Interviewer: The target is a VOC domain-containing protein from Salinibacter ruber, possibly just one domain of it, and the binder is a 69-residue minibinder.

Target: MPSLIGGTSMRSPEGEGLVVGALTRDFTSQTQPFFEAPRVRLFVRKRHASFHVPLSTMAQIEHAALWTSDLEQAREFYETYFGAEAGTRYRSEKKDFTSYFLSFDSGARLELMHTSDLEEASASEGTELEGYDHLALSVGSEAEVDRRTRTLRRDGYEVVGEPRRTGDGYYESVVLDPDGNRVEITV

Starting binder: RPFSELSEAEQRAEYDAAYEKFVRESGGEEAARRYASLSEGEKRRLRIKFNKWLYRNYGLPPKHYVHLR

Here is the predicted structure of the unmutated complex.
Amino acid sequence: MPSLIGGTSMRSPEGEGLVVGALTRDFTSQTQPFFEAPRVRLFVRKRHASFHVPLSTMAQIEHAALWTSDLEQAREFYETYFGAEAGTRYRSEKKDFTSYFLSFDSGARLELMHTSDLEEASASEGTELEGYDHLALSVGSEAEVDRRTRTLRRDGYEVVGEPRRTGDGYYESVVLDPDGNRVEITV
Amino acid sequence: RPFSELSEAEQRAEYDAAYEKFVRESGGEEAARRYASLSEGEKRRLRIKFNKWLYRNYGLPPKHYVHLR
């Protein structure tokens, strides 16, 4: 199917993703969003190009990572529906590990990781599980939330949260990526 | 013929045949359980697994009606 190509010489660490990406849980179609999740202000702070950058500067999310059982399928999903840009595919010389880093306009990245002996995620019924719950992607407007949700549903992806205004003032939907991870599509 | 040029009935038959092959290749767990008897969470995991298998083996997009059987 896809194809391509590697481009950049970005170095990836070996694939033990110590920072686990937003692993989603299977939910019935009625899931609650994060209770009172604050808005994340990414990259909006002005930074001075200072010779004395403070050691106490606020950390930034550099990336989150997820395991996928099909690296190219996951890459195509995020590129096609969210405009992500994949860097060069990484392949470890020492172990069965391949990955992509996907870039978004914010500067934060999503790492897709694959190894051939992944364990399948467990089934879950309407119960919240400890851990990362979802990845939220801002698409700029309520109209874009609606449009992307409709497109994903048309193309056979599961919509587990219909576009709606939340009690804490956001407008969002939730879909599943090819591995069943929850992707929250928000303004 | 390309899958996209098949009629709806032909596409459905292709998906049904693919699901039967998937069940045979997945070993006894899926073969031993009927789709209708699974919980909704189990159905979701099975759909995800089948759709990954479809993509890998045929390059086909996901299809939510493949929960037959």
């Amino acid at each position: 199917m896809p194809s391509l190509i590697g481009g950049t010489s970005m170095r990836s660490p070996e694939g033990e993703g110590l920072v686990v990406g937003a692993l989603t849980r299977d939910f019935t179609s009625q899931t609650q969003p994060f209770f009172e999740a604050p808005r994340v202000r990414l990259f909006v702070r002005k930074r001075h190009a200072s010779f004395h950058v403070p050691l106490s500067t606020m950390a930034q999310i550099e990336h989150a990572a997820l395991w996928t059982s099909d690296l190219e399928q996951a890459r195509e999903f995020y590129e096609t529906y969210f405009g992500a840009e994949a860097g060069t595919r990484y392949r470890s010389e020492k172990k069965d590990f391949t990955s992509y880093f996907l870039s978004f306009d914010s500067g934060a990245r999503l790492e897709l990781m694959h190894t051939s002996d992944l364990e399948e995620a467990s089934a879950s019924e309407g119960t919240e599980l400890e851990g990362y719950d979802h990845l939220a992607l801002s698409v700029g407007s309520e109209a874009e939330v609606d449009r992307r949700t409709r497109t994903l549903r048309r193309d056979g992806y599961e919509v587990v949260g219909e576009p709606r205004r939340t009690g804490d003032g956001y407008y969002e939907s939730v879909v599943l990526d090819p591995d069943g991870n929850r992707v929250e599509i928000t303004v | 013929r390309p899958f996209s040029e098949l009629s709806e009935a032909e596409q459905r038959a292709e998906y049904d045949a693919a699901y039967e092959k998937f069940v045979r290749e997945s070993g006894g767990e899926e073969a031993a359980r009927r789709y209708a008897s699974l919980s909704e969470g189990e159905k979701r995991r099975l759909r995800i697994k089948f759709n990954k298998w479809l993509y890998r083996n045929y390059g086909l997009p996901p299809k939510h009606y493949v929960h037959l059987r």

What is the site like?

Designer: It is largely acidic loops, plus some helical surface. The binder's third helix forms salt bridges from Arg44 and Arg47 to target Glu158, Lys49 to target Glu120, and Lys52 to target Asp179. Every structure and binding outcome here comes from computation, not experiment.

Interviewer: Each variant builds on the best design so far, the parent sequence. True or false: with Glu40→Ser and Arg47→Lys, the binder no longer binds as well.

Designer: True, it is predicted to bind less well. In the parent sequence, Glu40 makes a backbone hydrogen bond to target Glu125, and Arg47 pairs with target Glu158. The variant cannot be placed reliably, so neither mutation can be singled out.

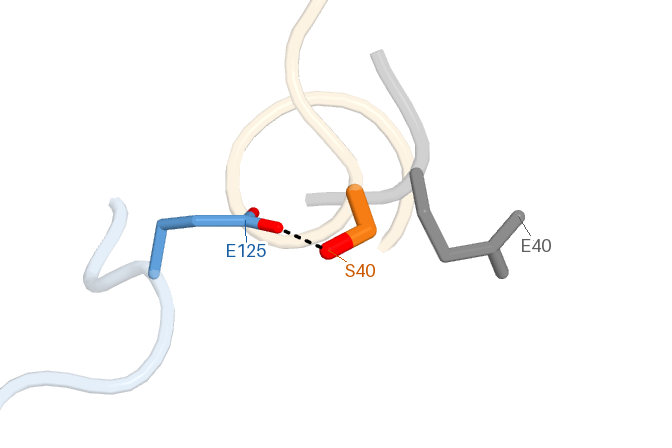
Glu40→Ser near target Glu125, with the old side chain gray, the new one orange and target residues blue. Throughout, dashed lines are the polar contacts of just the one model drawn; the text follows the consensus of the predictions, so the two can differ.

Interviewer: Quick question: do Glu40→Asp and Tyr55→Gln improve binding?

Designer: No, predicted binding is far worse, with no convincing bound arrangement. Tyr55 lies against target Asp70, Gln73 and Glu76, so losing its ring may matter, though position 40 changes too.

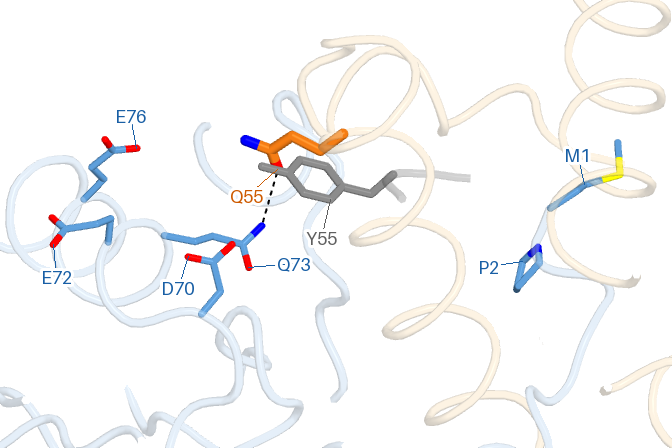
Tyr55→Gln near target Asp70, Gln73 and Glu76.

Interviewer: Are Ser39→Thr and Arg56→Pro harmful or helpful?

Designer: Very harmful, by the prediction. Ser39 hydrogen-bonds to target Glu125 and Arg56 grazes target Asp70; their replacements' contacts are uncertain. Proline, lacking a backbone NH, may disrupt the third helix.

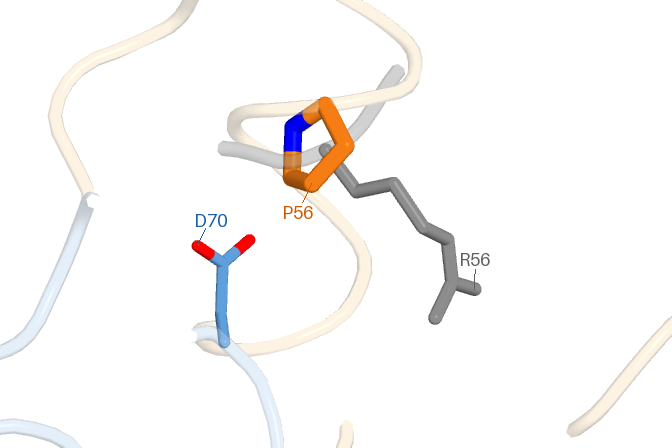
Arg56→Pro, overlaid on the parent's pose, near target Asp70.

Interviewer: Say what Tyr55→His and Val66→Ala do to the interaction.

Designer: They tighten the modelled interaction greatly, and both are carried forward. His55 keeps the hydrogen bond to target Glu76 and adds one to target Asp70. Ala66 brushes target Arg154, Asp155 and Gly156, whereas valine has no lasting contact. The binder shifts, and its Lys63 gains a backbone hydrogen bond with target Asp155. Perhaps the smaller alanine allows a closer approach.

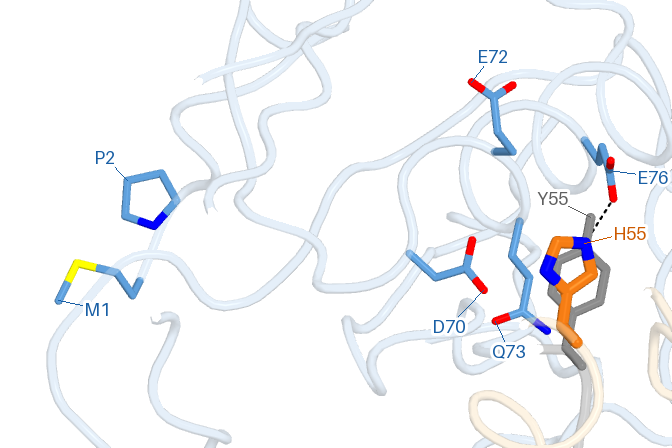
Tyr55→His near target Asp70, Glu72, Gln73 and Glu76.

Interviewer: Do Arg45→Ile and Arg47→Leu render the binder less effective?

Designer: Yes, less effective, as modelled. Ile45 still rests on target Ala121 through Ala123 but lacks arginine's hydrogen bond to the target's Asp179 backbone. Leu47 loses the salt bridge to target Glu158. Hydrocarbon side chains can supply neither link, which likely explains the decline.

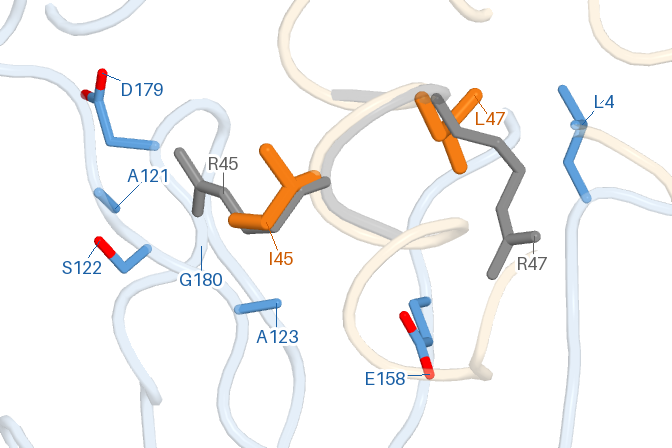
Arg45→Ile and Arg47→Leu near target Ala121, Glu158 and Asp179.

Interviewer: True or false: with Arg45→Leu and Lys52→Trp, binding falls below the parent sequence's.

Designer: True, far below in the prediction, with no dependable placement. Arg45's hydrogen bond and Lys52's salt bridge both engage target Asp179, so removing both positive charges plausibly leaves that acidic patch unsatisfied.

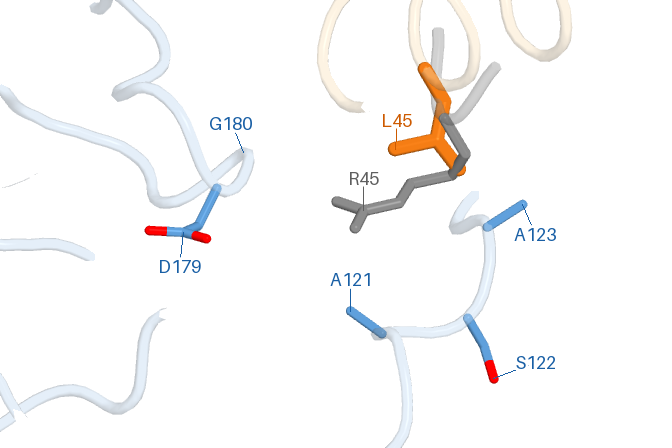
Arg45→Leu, overlaid on the parent's pose, near target Ala121 and Asp179.

Interviewer: Do Lys21→Ala and His55→Tyr make it bind better?

Designer: No, predicted binding stays about the same, so the parent sequence stands. Binder position 21 makes no regular contact either way. Tyrosine keeps the hydrogen bond to target Glu76 but loses the one to Asp70. Either ring seems acceptable, hinting that Ala66 matters to the earlier gain, though no variant isolates it.

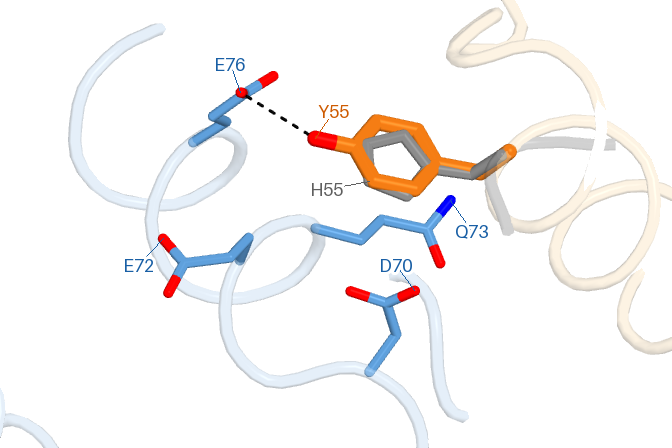
His55→Tyr near target Asp70, Gln73 and Glu76.

Interviewer: Are Gly41→His and Asn51→Leu harmful or helpful?

Designer: Markedly harmful, as computed. His41 leans on target Glu125 instead of making glycine's backbone hydrogen bond, while Leu51, like asparagine, only skims the target. The binder moves, costing Arg45 some packing and Ile48 its contact with target Asp179. Bulk at position 41 may be responsible.

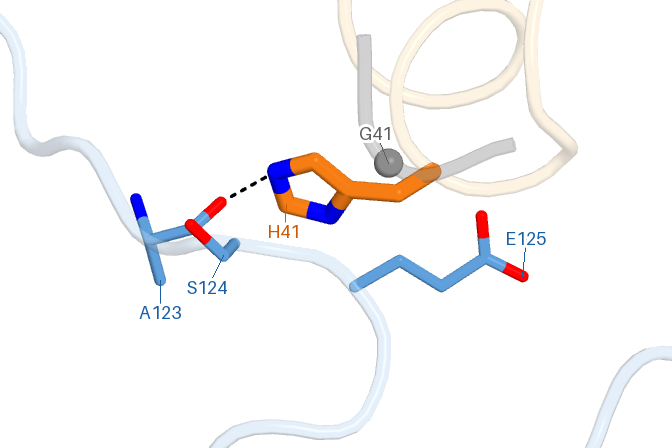
Gly41→His near target Ala123, Ser124 and Glu125.

Interviewer: Say what Gly41→Asn and Arg44→Phe do.

Designer: They loosen the predicted interaction. Asn41 hydrogen-bonds to the target's Ser124 backbone, replacing glycine's link to Glu125. Phe44 retains packing against target Glu158 and Leu176 but cannot form the salt bridge, suggesting that charge matters there.

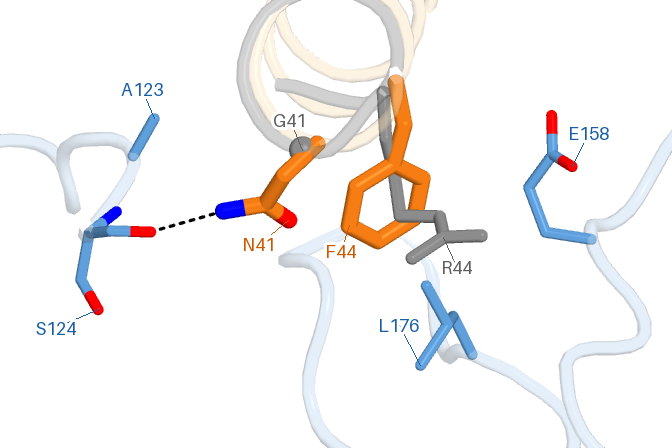
Arg44→Phe and Gly41→Asn, with the parent overlaid, near target Ser124, Glu158 and Leu176.

Interviewer: Do Ala66→Phe and Arg69→Ile render the binder less effective?

Designer: Yes, it is expected to be far less effective. Both positions lose their light contacts around target Gly156, and the shifted binder loses His55's packing against target Asp70. Phenylalanine may be too large for alanine's spot.

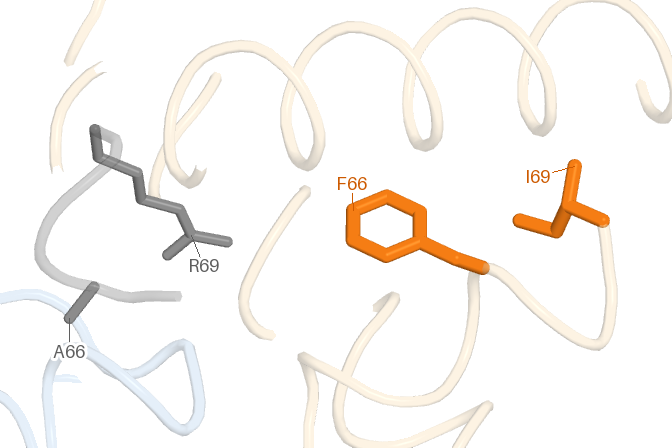
Arg69→Ile and Ala66→Phe, with the parent overlaid and no target residue close enough to draw.

Interviewer: True or false: with Pro61→Asn and Pro62→Asn, the binder no longer binds as well.

Designer: False; it is predicted to bind better, and both join the parent sequence. Pro61 only grazes target Tyr157, whereas Asn61 hydrogen-bonds to target Glu76. Asn62 keeps proline's packing against target Gly156 and Tyr157 and adds a hydrogen bond to that glycine's backbone. Amides donate hydrogen bonds that proline cannot, a plausible source of the gain. Binder Lys52 also switches its hydrogen bond from target Ser69 to Gln73.

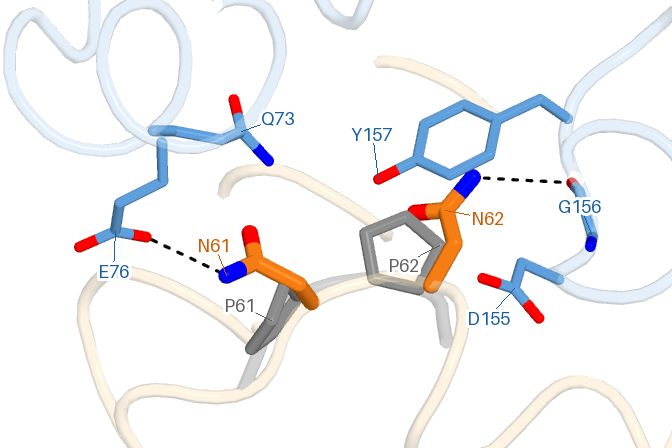
Pro61→Asn and Pro62→Asn, with the parent overlaid, near target Glu76, Gly156 and Tyr157.

Interviewer: Quick question: do Arg56→Lys and Arg69→Glu improve binding?

Designer: No, computed binding is about level, and neither is kept. Lys56 preserves the hydrogen bond that arginine now makes to the target's Ser69 backbone and adds packing against target Asp70. Binder position 69 has no persistent contact with either charge.

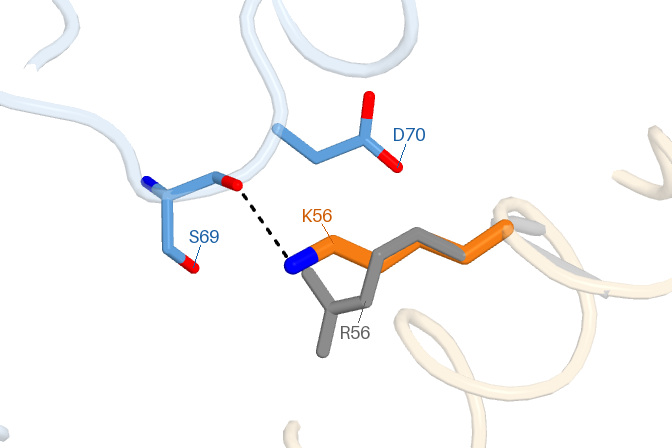
Arg56→Lys near target Ser69 and Asp70.

Interviewer: Are Glu20→Gln and Val23→Leu harmful or helpful?

Designer: Neither, by the prediction, so the parent sequence stays. The binder shifts, but these first-helix positions make no consistent target contact before or after.

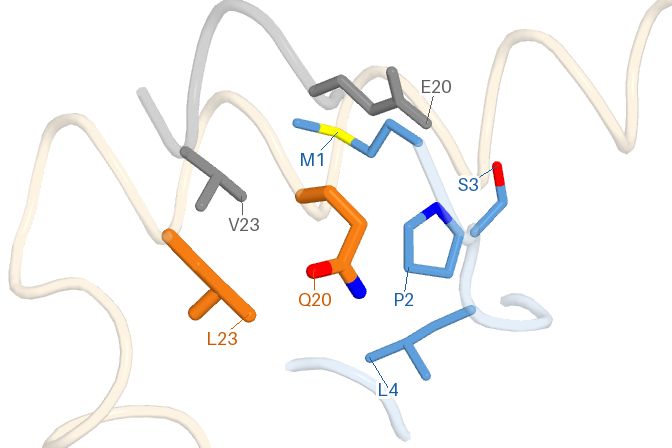
Glu20→Gln and Val23→Leu near target Met1 through Leu4.

Interviewer: Say what Ile48→Asn and Asn51→Ser do to the interaction.

Designer: They loosen it in the model. Ser51 gains a hydrogen bond to target Gln73, but Asn48 merely brushes target Asp179, where isoleucine packs. Binder Arg45 trades some packing and its hydrogen bond for a salt bridge to target Glu120. The new polar contacts apparently fail to compensate.

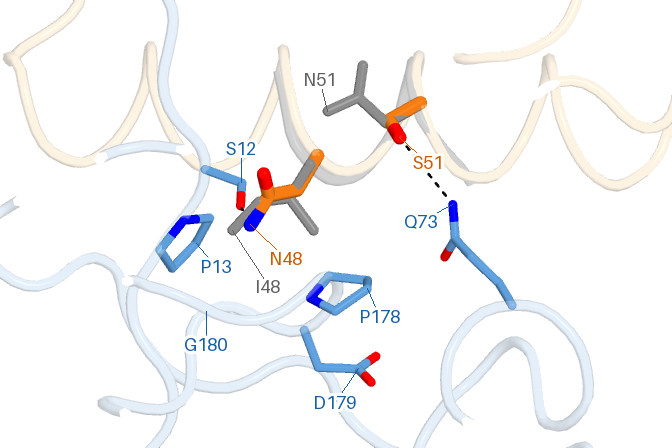
Ile48→Asn and Asn51→Ser near target Gln73 and Asp179.

Interviewer: Do Tyr15→Ser and Gly41→Leu render the binder less effective?

Designer: Yes, far less in the prediction, which settles on no clear complex. Tyr15 rests against target Met1 and Pro2, and Gly41 skims target Ala123 and Ser124. Lost aromatic packing, crowding by leucine, or both could be responsible.

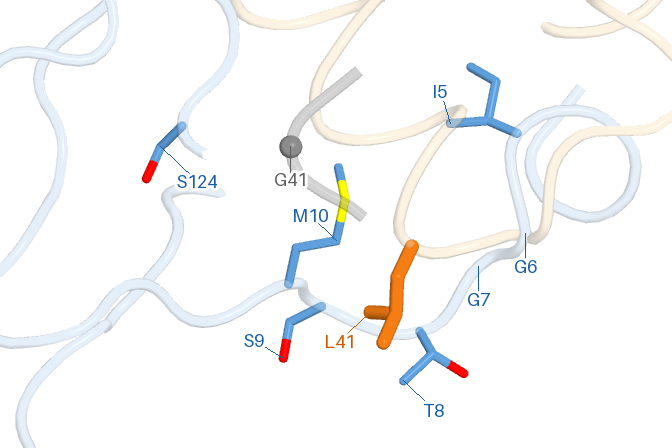
Gly41→Leu, overlaid on the parent's pose, near target Ile5 through Met10 and Ser124.

Interviewer: True or false: Glu42→Ile with Leu68→Val weakens binding.

Designer: False; it is expected to bind about as well, and neither is adopted. Binder position 42 grazes target Ala123 and Glu125 either way, and 68 stays disengaged. Hydrogen bonds gained elsewhere may be offset by binder Glu40 approaching the like-charged target Glu158.

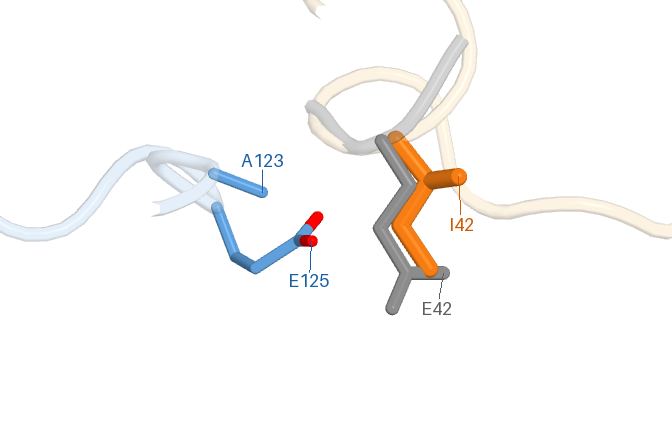
Glu42→Ile near target Ala123 and Glu125.

Interviewer: Do Arg44→His and Leu68→Asp make it bind better?

Designer: No, predicted binding is much worse, and the placement is uncertain. Leu68 has no stable target contact, whereas Arg44 lies against target Met10 and Leu176 and pairs with Glu158. The shorter, mostly neutral histidine is the likelier cause.

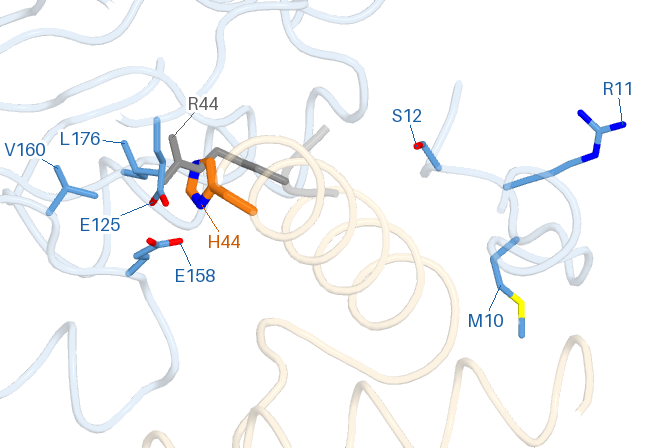
Arg44→His near target Met10, Glu158 and Leu176.

Interviewer: Are Arg45→Gly and Leu68→Phe harmful or helpful?

Designer: Harmful, as modelled. Glycine gives up arginine's packing along target Ala121 through Ala123 and its hydrogen bond to the target's Asp179 backbone. Phe68, like leucine, stays disengaged, so the missing arginine probably matters more.

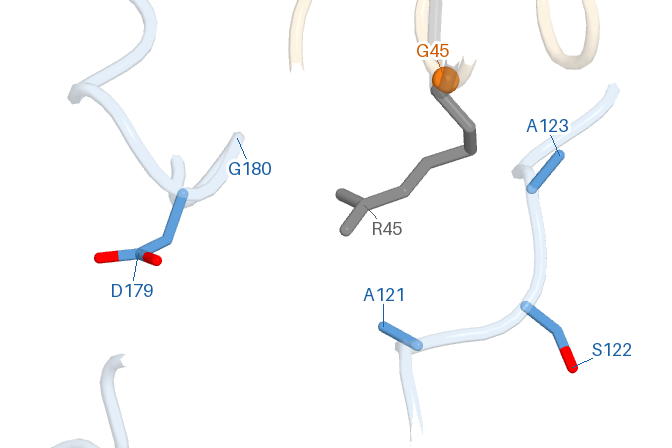
Arg45→Gly near target Ala121 through Ala123 and Asp179.

Interviewer: Which design is best overall?

Designer: The one carrying Tyr55→His, Pro61→Asn, Pro62→Asn and Val66→Ala. It has a confidently modelled interface and is predicted to bind far better than the start.

Final binder: RPFSELSEAEQRAEYDAAYEKFVRESGGEEAARRYASLSEGEKRRLRIKFNKWLHRNYGLNNKHYAHLR

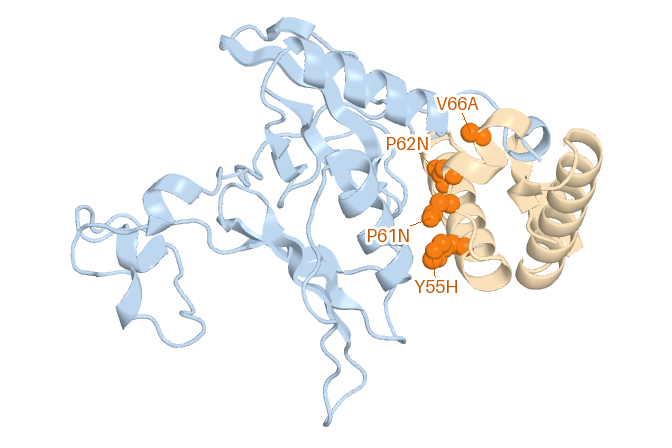
The final complex, with the target pale blue, the binder pale orange and side chains that differ from the start as orange spheres.

Interviewer: What does this target want from a binder?

Designer: The predictions favor a positively charged third helix: Arg44 and Arg47 at target Glu158, Lys49 at target Glu120, and Arg45 and Lys52 at target Asp179, with hydrophobic Ile48 packed alongside. They also favor histidine or tyrosine at binder position 55, hydrogen-bonding asparagines at 61 and 62, and small residues at 41 and 66. Binder Tyr15, Tyr19 and Tyr35 add aromatic packing against the target's N-terminus.

Because the mutations come in pairs, individual preferences remain inferences. Still, the predictions argue against removing those positive charges, enlarging Gly41, making Ile48 polar, or putting proline in the third helix.